# Tuning an antibody against a lipoyl-binding domain

The target is a lipoyl-binding domain-containing protein from Thermus. Its binding site spans strands and loops, mixing nonpolar patches with acidic and basic side chains.

Target sequence: MALKPILMPQLGLTMEEGTFQGFLKGVGEAFRKGEPLFQVETDKALVAVEAEADGVLKEVLAEVGRTYPVGAVLGRYEEVKG

Starting antibody Fv: VH: QVQLQESGPGLVKPSETLSLTCTVSGFSVGSASLHWVRQAPGKGLEWLGVILVDGDATYNTPFTSRLTISVDTSKNQFSLKLSSVTAADTAVYYCARRKRAGFDHWGQGTLVTVSS VL: EIVLTQSPDFQSVTPKEKVTITCRASQSIYIDLHWYQQKPDQSPKLLIKHASELASGIPSRFSGSGSGTDFTLTINSLEAEDAATYYCQQLFETPFTFGQGTKLEIK

Computed backbone of the complex, before any changes:
């Protein structure tokens, strides 16, 4: 099926980039909408970003500790229907 | 040094199966997503599909019934099988790697001609 | 499916001039737009990743810009070896797609 992107979110009005601090799931692991999925470090805080849908993590593209612009694809997931 | 190289028959008869192998070196087939792309003579690039690090494959919509991508970790290879070929499948076939961003390494490409 | 439309399809250009190639996506792909150069009988070569980041070893006369749906590849002061076909590609979601290509010729 189609693989959907996991993006570096805009966590503040002026944010242009954030530091990826890792997925909280491994490849092949399921997650639910609203569950913390990955962490981003901003200049103010380490933020746990919640999953937007139920899914299975399929691909990790981002490196832990590396900075990515807002909108960069950090990984991909396969959406799961309830 | 990362390298990819396609191999397989250059001539395939209509209705038969096109079978290609990509041999990789400088990395493990299990460490990156691996893609097949083709280009008909004088035409643009067409993405065929990907095999992910977990061994699952995803295919472009027109190929879902005819295309199989698989990996052989013991030989550090991944392969393409395209069944029921026609002249429209005549193309140069490329294997390519994506680790983080775009396709950063490509094979040299191999021409496959589908002809009676 | 995300369609990428390049413009122009073909351009004949004098050396040293500035060249602009555009790519328009049928929906927002944020910055997940990549550019490739392909010379005759060669494999494609990655030029630009994430809309604006130069790939390793690419001359600084190449640059990329844009986000969302509208993207531009610029060659500042064209050189003879830049005669090639250029493709944009999205890796935002599957099926991954390429633009139809833009062929540049010298003269």
């Amino acid at each position: 099926m189609a693989l959907k992107p996991i993006l570096m979110p805009q966590l503040g009005l002026t944010m242009e980039e954030g530091t990826f601090q890792g997925f909280l799931k491994g490849v092949g692991e399921a997650f639910r909408k609203g569950e913390p999925l990955f962490q981003v470090e901003t200049d103010k805080a380490l933020v746990a970003v919640e999953a937007e849908a139920d899914g299975v993590l399929k691909e990790v593209l981002a490196e832990v500790g590396r900075t990515y612009p807002v909108g960069a694809v950090l990984g991909r997931y396969e959406e799961v229907k309830g | 040094q990362v390298q990819l190289q396609e191999s397989g028959p250059g001539l395939v008869k209509p209705s038969e199966t096109l079978s290609l192998t990509c041999t990789v070196s400088g990395f493990s087939v299990g460490s990156a997503s691996l893609h097949w792309v083709r280009q008909a003579p004088g035409k643009g690039l067409e993405w065929l599909g990907v095999i992910l690090v977990d061994g699952d494959a995803t295919y472009n919509t027109p190929f879902t019934s005819r295309l199989t991508i698989s990996v052989d970790t013991s030989k550090n290879q991944f392969s393409l099988k395209l069944s029921s070929v026609t002249a429209a499948d005549t193309a140069v076939y490329y294997c390519a790697r994506r680790k983080r961003a775009g396709f950063d390494h490509w094979g040299q490409g191999t021409l496959v001609t589908v002809s009676s | 499916e995300i369609v990428l439309t390049q413009s122009p399809d073909f351009q004949s250009v004098t050396p040293k001039e500035k060249v602009t190639i555009t790519c328009r996506a049928s929906q927002s792909i944020y910055i997940d737009l990549h550019w490739y150069q392909q010379k005759p009988d060669q494999s494609p070569k990655l030029l630009i990743k994430h809309a604006s980041e130069l790939a390793s070893g690419i001359p600084s006369r190449f640059s990329g810009s844009g986000s969302g749906t509208d993207f531009t590849l610029t060659i500042n002061s064209l050189e003879a070896e830049d005669a090639a076909t250029y493709y944009c590609q999205q890796l935002f979601e599957t099926p991954f797609t390429f633009g139809q290509g833009t062929k540049l010729e010298i003269k």

Binder residues are marked heavy or light and numbered sequentially along each chain, not by an antibody scheme. All structures and binding outcomes here are predictions from modeling, not measurements. Each mutant is made from, and compared with, the baseline: the best design so far.

## The heavy-chain loops

Problem: What happens when heavy Leu52, in CDR-H2, changes to Ile?

Solution: The predicted effect is strongly negative. The leucine rests against target Leu3 and Lys58, whereas the mutant cannot be placed reliably. Branching closer to the backbone may fit poorly here, but there are no new contacts to confirm this.

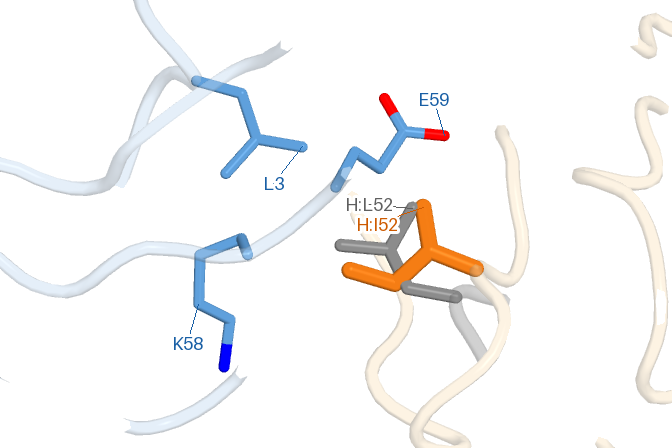
Heavy Leu52 (gray) to Ile (orange), with target Leu3, Lys58 and Glu59 in blue. Each close-up shows one of several predicted models, with close polar atoms joined by dashes; the discussion ignores those that don't recur across predictions.

Problem: How do heavy Ser33 to Ala, Leu52 to Phe and Arg100 to Tyr fare together?

Solution: They are predicted to be very harmful. In the baseline, heavy Ser33 hydrogen-bonds to target Glu59, heavy Leu52 provides packing, and heavy Arg100 forms a salt bridge with target Glu63. The mutant's binding geometry is uncertain, and no single mutation can be blamed.

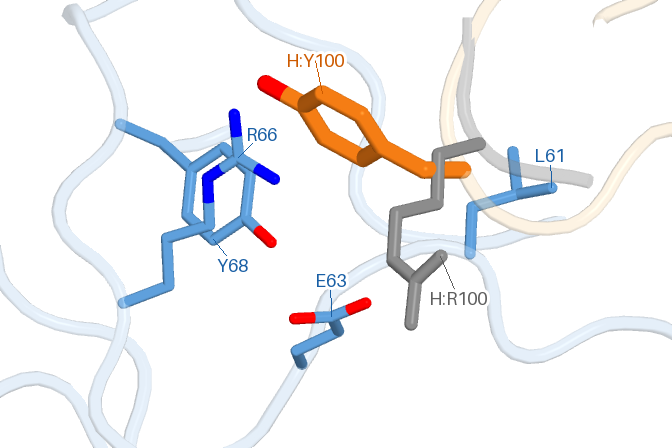
Heavy Arg100 to Tyr, near target Leu61, Glu63, Arg66 and Tyr68.

Problem: What about heavy Arg100 to Phe alone, in CDR-H3?

Solution: This mutant is predicted to bind better and becomes the baseline. Arginine pairs with target Glu63 but also sits near the positive target Arg66. Phenylalanine instead lies against target Leu61, Ala62 and Tyr68. Nonpolar contact and relief from repulsion plausibly outweigh the lost salt bridge.

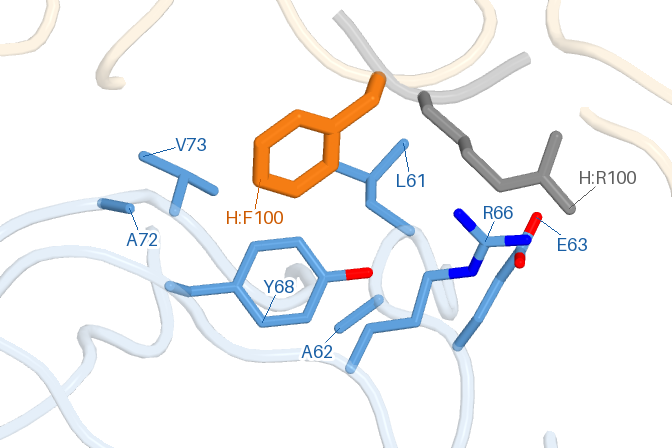
Heavy Arg100 to Phe, among target Leu61, Ala62, Glu63, Arg66 and Tyr68.

## CDR-L1 and the loops around it

Problem: What follows from light Ile31 to Ala, Asp32 to Glu and Glu93 to Arg?

Solution: The set is predicted to be severely deleterious and yields no dependable pose. In the baseline, light Ile31 covers target Pro69, Gly71 and Ala72, light Asp32 touches target Val73, and light Glu93 pairs with target Lys4. Lost packing or the charge reversal could be responsible.

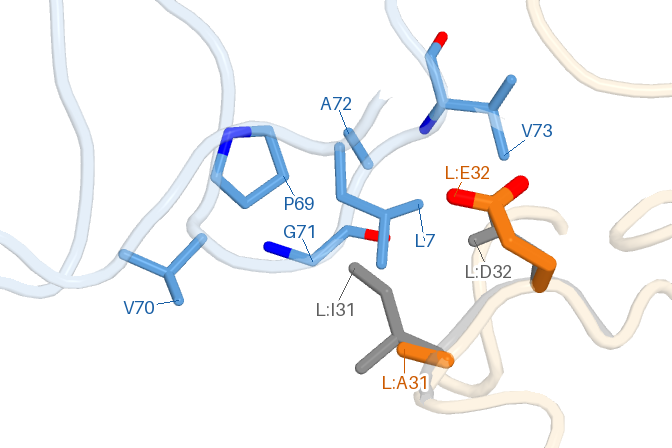
Light Ile31 to Ala and Asp32 to Glu, overlaid on the baseline pose by target Pro69, Gly71, Ala72 and Val73.

Problem: How does heavy Thr58 to Ser fare with light Tyr30 to Glu and Asp32 to Glu?

Solution: The predicted effect is neutral, so the baseline stays. Heavy Ser58 hydrogen-bonds to the backbone of target Met1, a residue the threonine only grazes. Light Glu30 keeps target Leu7 and adds Gly71, while light Glu32 still touches target Val73. Heavy Leu52 loses contact with target Glu59, perhaps offsetting the gains.

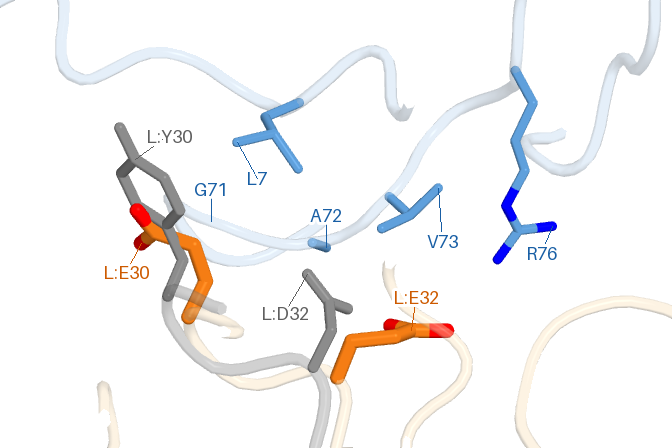
Light Tyr30 to Glu and Asp32 to Glu, beside target Leu7, Gly71, Val73 and Arg76.

Problem: What is the result of heavy Leu52 to Phe, Arg98 to Asp and Phe100 to Gly?

Solution: The mutant is predicted to bind worse. Heavy Asp98 turns repulsion from target Arg76 into a salt bridge, though it lies near the negative target Glu59. Heavy Phe52 loses target Lys58, and heavy Gly100 gives up the ring's packing. These losses may outweigh the new charge pair.

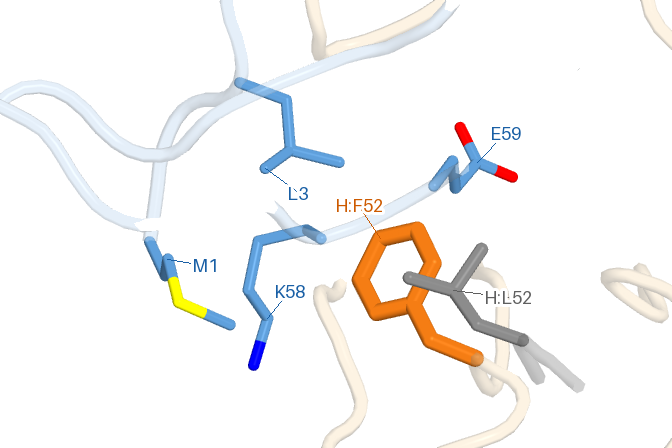
Heavy Leu52 to Phe, with target Met1, Leu3, Lys58 and Glu59.

Problem: What does light Tyr30 to Glu do by itself?

Solution: It is predicted to be harmless, but brings no gain and is not kept. Both side chains lean on target Leu7, suggesting that this contact does not need an aromatic ring.

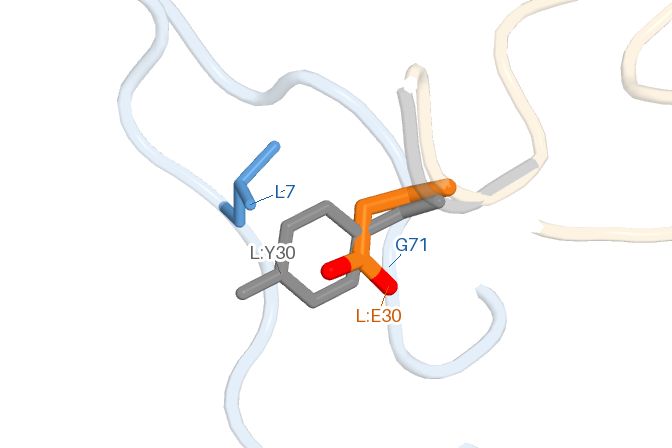
Light Tyr30 to Glu, next to target Leu7 and Gly71.

## The CDR3 loops and their neighbors

Problem: How does heavy Phe100 to Lys compare with the baseline?

Solution: The predicted effect is negative. Lysine trades the ring's packing for the arrangement arginine had, bridging to target Glu63 while close to target Arg66. Heavy Ser33 also loses its hydrogen bond. New contacts elsewhere, including a salt bridge from light Asp32 to target Arg76, apparently do not compensate.

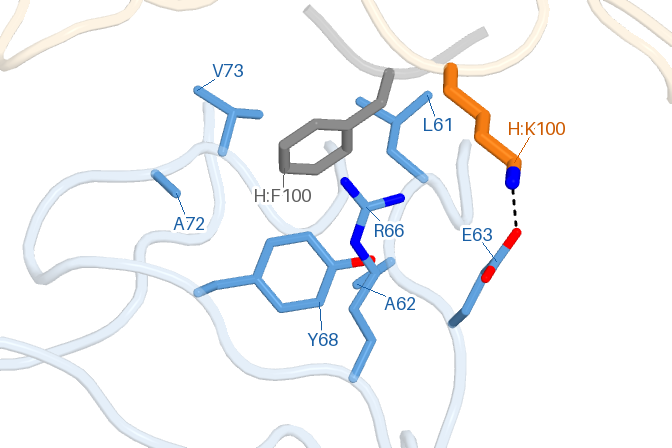
Heavy Phe100 to Lys, among target Leu61, Glu63, Arg66 and Tyr68.

Problem: What comes of heavy Ser33 to Thr and Asp56 to Glu, plus light Ile31 to Thr?

Solution: Predicted binding is far worse, and the model finds no convincing pose. The mutations add a methyl group beside target Glu59, lengthen an acid paired with target Lys58, and put a hydroxyl at the nonpolar patch around target Pro69. Any of these might disturb the fit.

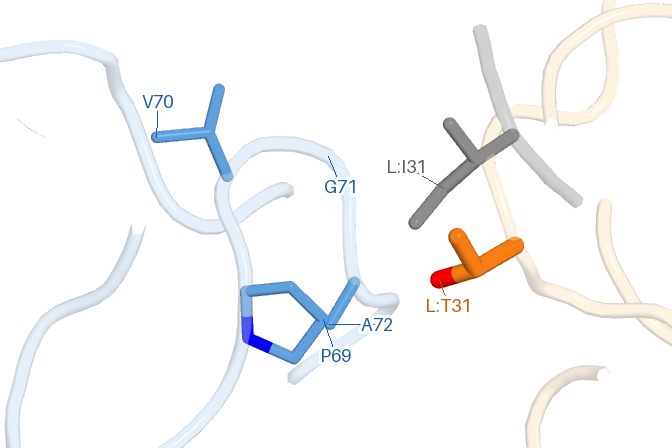
Light Ile31 to Thr, by target Pro69, Val70, Gly71 and Ala72.

Problem: What happens with light Phe92 to Trp, in CDR-L3?

Solution: This mutation is predicted to be highly deleterious. Phenylalanine sits against target Pro5 and Leu7. The larger indole may not fit there, although the mutant's placement is too uncertain to show it.

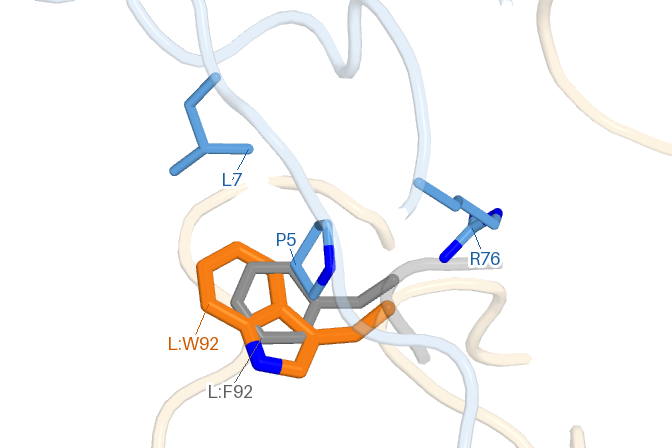
Light Phe92 to Trp, with target Pro5, Leu7 and Arg76.

Problem: How does heavy Arg98 to Glu fare with light Tyr30 to Glu and Asp32 to Glu?

Solution: The predicted effect is strongly positive, and all three mutations enter the baseline. Target Arg76, previously beside a like charge, now forms salt bridges with heavy Glu98 and light Glu32. Heavy Glu98 also touches target Leu61, though it lies near the acidic target Glu59. Light Glu30 adds target Gly71, and heavy Thr58 bonds to the backbone of target Met1. Heavy Phe100 exchanges target Leu61 and Tyr68 for Glu63.

The same light mutations are predicted to be neutral alongside heavy Ser58. That points toward heavy Glu98, perhaps cooperating with light Glu32, but no mutant isolates it.

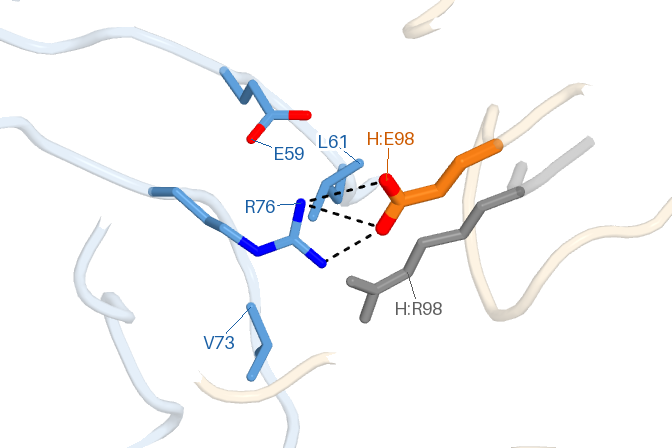
Heavy Arg98 to Glu, among target Glu59, Leu61, Val73 and Arg76.

Problem: What is the effect of heavy Phe100 to Asn?

Solution: It is predicted to be harmful. Asparagine keeps contact with target Glu63 and hydrogen-bonds to it and to target Tyr68. However, salt bridges from light Glu32 to target Arg76 and from light Glu53 to target Arg66 disappear, as does the heavy Thr58 hydrogen bond. The local gains seem not to repay these losses.

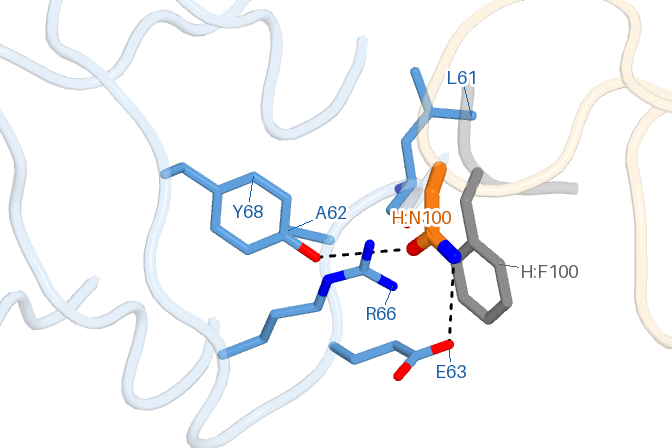
Heavy Phe100 to Asn, near target Glu63, Arg66 and Tyr68.

## Contacts across both chains

Problem: What do heavy Ser33 to Asn, light Glu30 to Trp and light Phe92 to Ile do together?

Solution: The mutant is predicted to bind much worse. Heavy Asn33 retains the hydrogen bond to target Glu59, and light Trp30 retains target Leu7 and Gly71. Light Ile92 reaches target Pro5 but no longer Leu7, and light Glu32 loses its bridge to target Arg76. These losses are plausible causes, though the mutations cannot be separated.

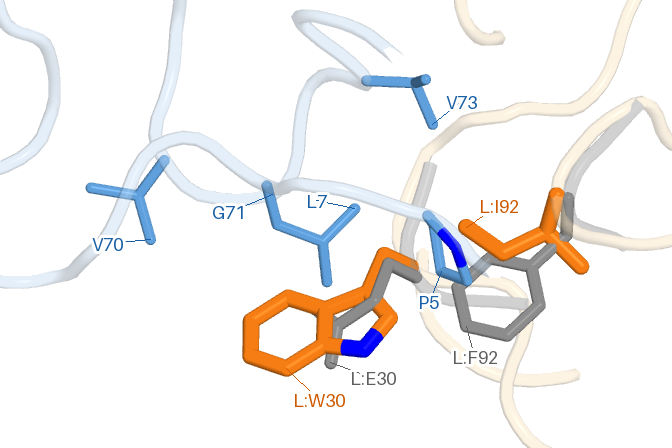
Light Phe92 to Ile and Glu30 to Trp, beside target Pro5, Leu7 and Gly71.

Problem: What about heavy Ser33 to Thr and Asp54 to Glu, with light Glu53 to Asp?

Solution: The predicted effect is negative. Heavy Thr33 still bonds to target Glu59, but heavy Glu54 touches target Val27 instead of pairing with Lys58. The shorter light Asp53 loses target Arg66, and the light Glu32 salt bridge also goes. Preserving charge does not guarantee preserving the geometry of a pair.

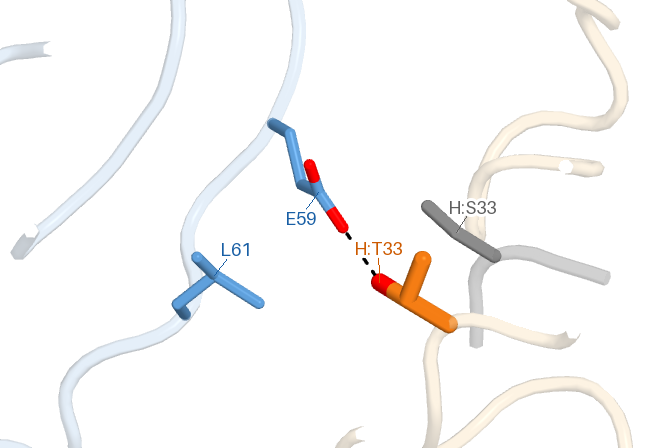
Heavy Ser33 to Thr, with target Glu59 and Leu61.

Problem: How does heavy Phe100 to Lys fare with light Leu91 to Gln and Thr94 to Ile?

Solution: The combination is predicted to be very harmful. Heavy Lys100 gains a salt bridge to target Glu63, but light Gln91 loses the backbone hydrogen bond to target Arg76, which also parts from light Glu32. Light Ile94 still touches target Leu3 but lacks both the backbone and side-chain hydrogen bonds of threonine. Losing these polar anchors probably contributes.

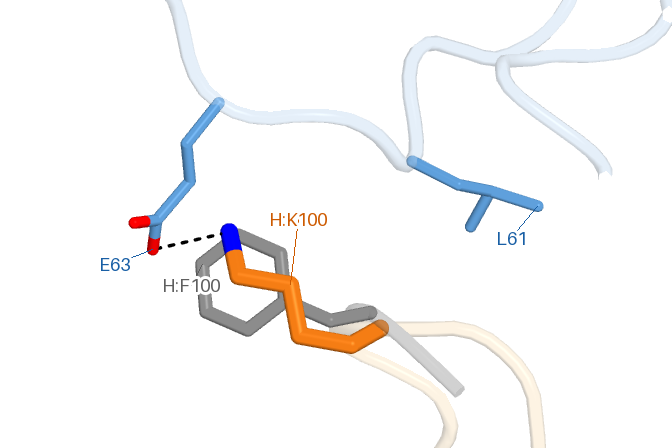
Heavy Phe100 to Lys, next to target Leu61 and Glu63.

## CDR-H1 and CDR-L2

Problem: What does heavy Gly30 to Thr do?

Solution: It is predicted to be neutral, and the baseline stands. Neither residue makes lasting contact with the target, which probably explains why adding a side chain matters little.

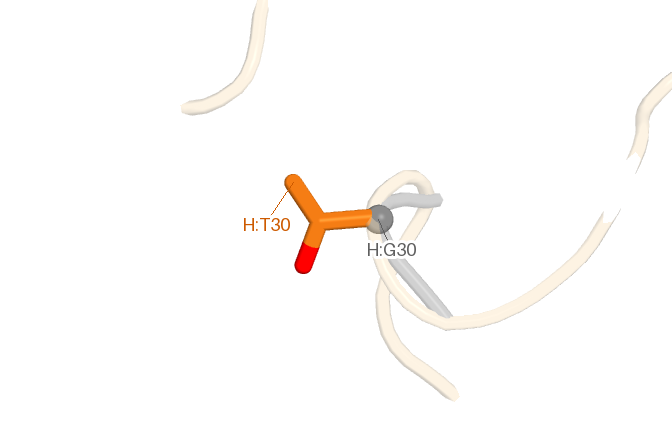
Close-up of heavy Gly30 to Thr.

Problem: How does light Ala55 to Val fare?

Solution: Predicted binding is about the same, so alanine stays. Neither side chain steadily engages the target. Elsewhere, target Arg66 loses both its salt bridge with light Glu53 and its proximity to the positive light Lys49, changes that may cancel.

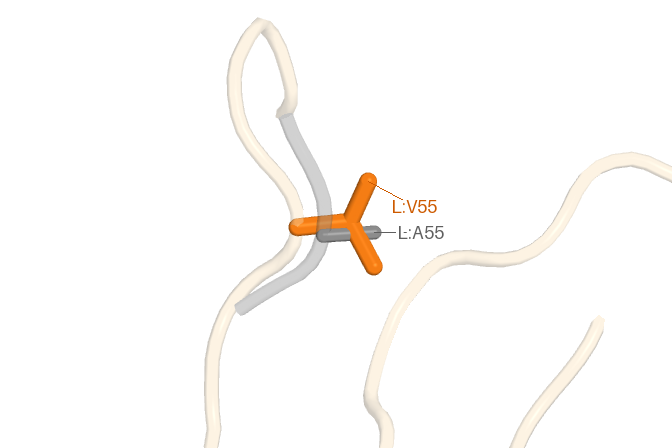
Close-up of light Ala55 to Val.

## What this target wants

The best design carries heavy Arg98 to Glu and Arg100 to Phe, with light Tyr30 to Glu and Asp32 to Glu. It has a confidently modeled interface and is predicted to bind far better than the start.

Final sequence: VH: QVQLQESGPGLVKPSETLSLTCTVSGFSVGSASLHWVRQAPGKGLEWLGVILVDGDATYNTPFTSRLTISVDTSKNQFSLKLSSVTAADTAVYYCAREKFAGFDHWGQGTLVTVSS VL: EIVLTQSPDFQSVTPKEKVTITCRASQSIEIELHWYQQKPDQSPKLLIKHASELASGIPSRFSGSGSGTDFTLTINSLEAEDAATYYCQQLFETPFTFGQGTKLEIK

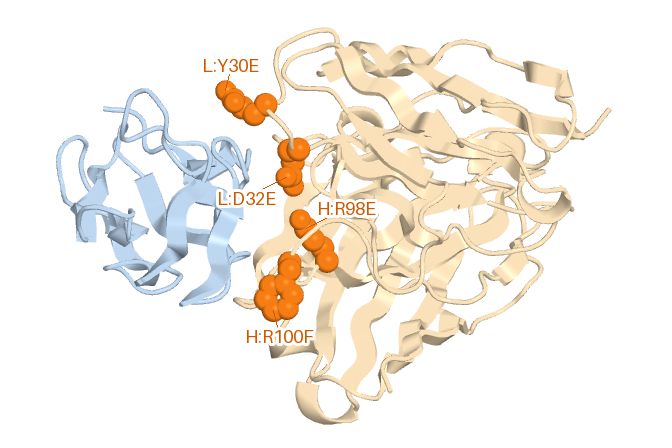
The final complex, with the target pale blue, the binder pale orange and the mutated side chains as orange spheres.

The predictions favor acids around target Arg76, supplied together by heavy Glu98 and light Glu32. At heavy position 100 they prefer phenylalanine to arginine, lysine or asparagine, even though those residues make polar bonds to target Glu63.

They also favor keeping particular nonpolar shapes: heavy Leu52 against target Leu3 and Lys58, and light Phe92 against target Pro5 and Leu7. Isoleucine at the former and tryptophan at the latter each carry a large predicted cost. Light position 30 is more tolerant, accepting tyrosine or glutamate.

Evidence from combined mutations is less direct, but supports retaining nonpolar light Ile31, the hydrogen bonds of heavy Ser33, light Leu91 and light Thr94, and the existing acids facing target Lys4, Lys58 and Arg66. Overall, the predictions argue against positive side chains beside the target's arginines, and against assuming that a chemically similar residue will fit the same way.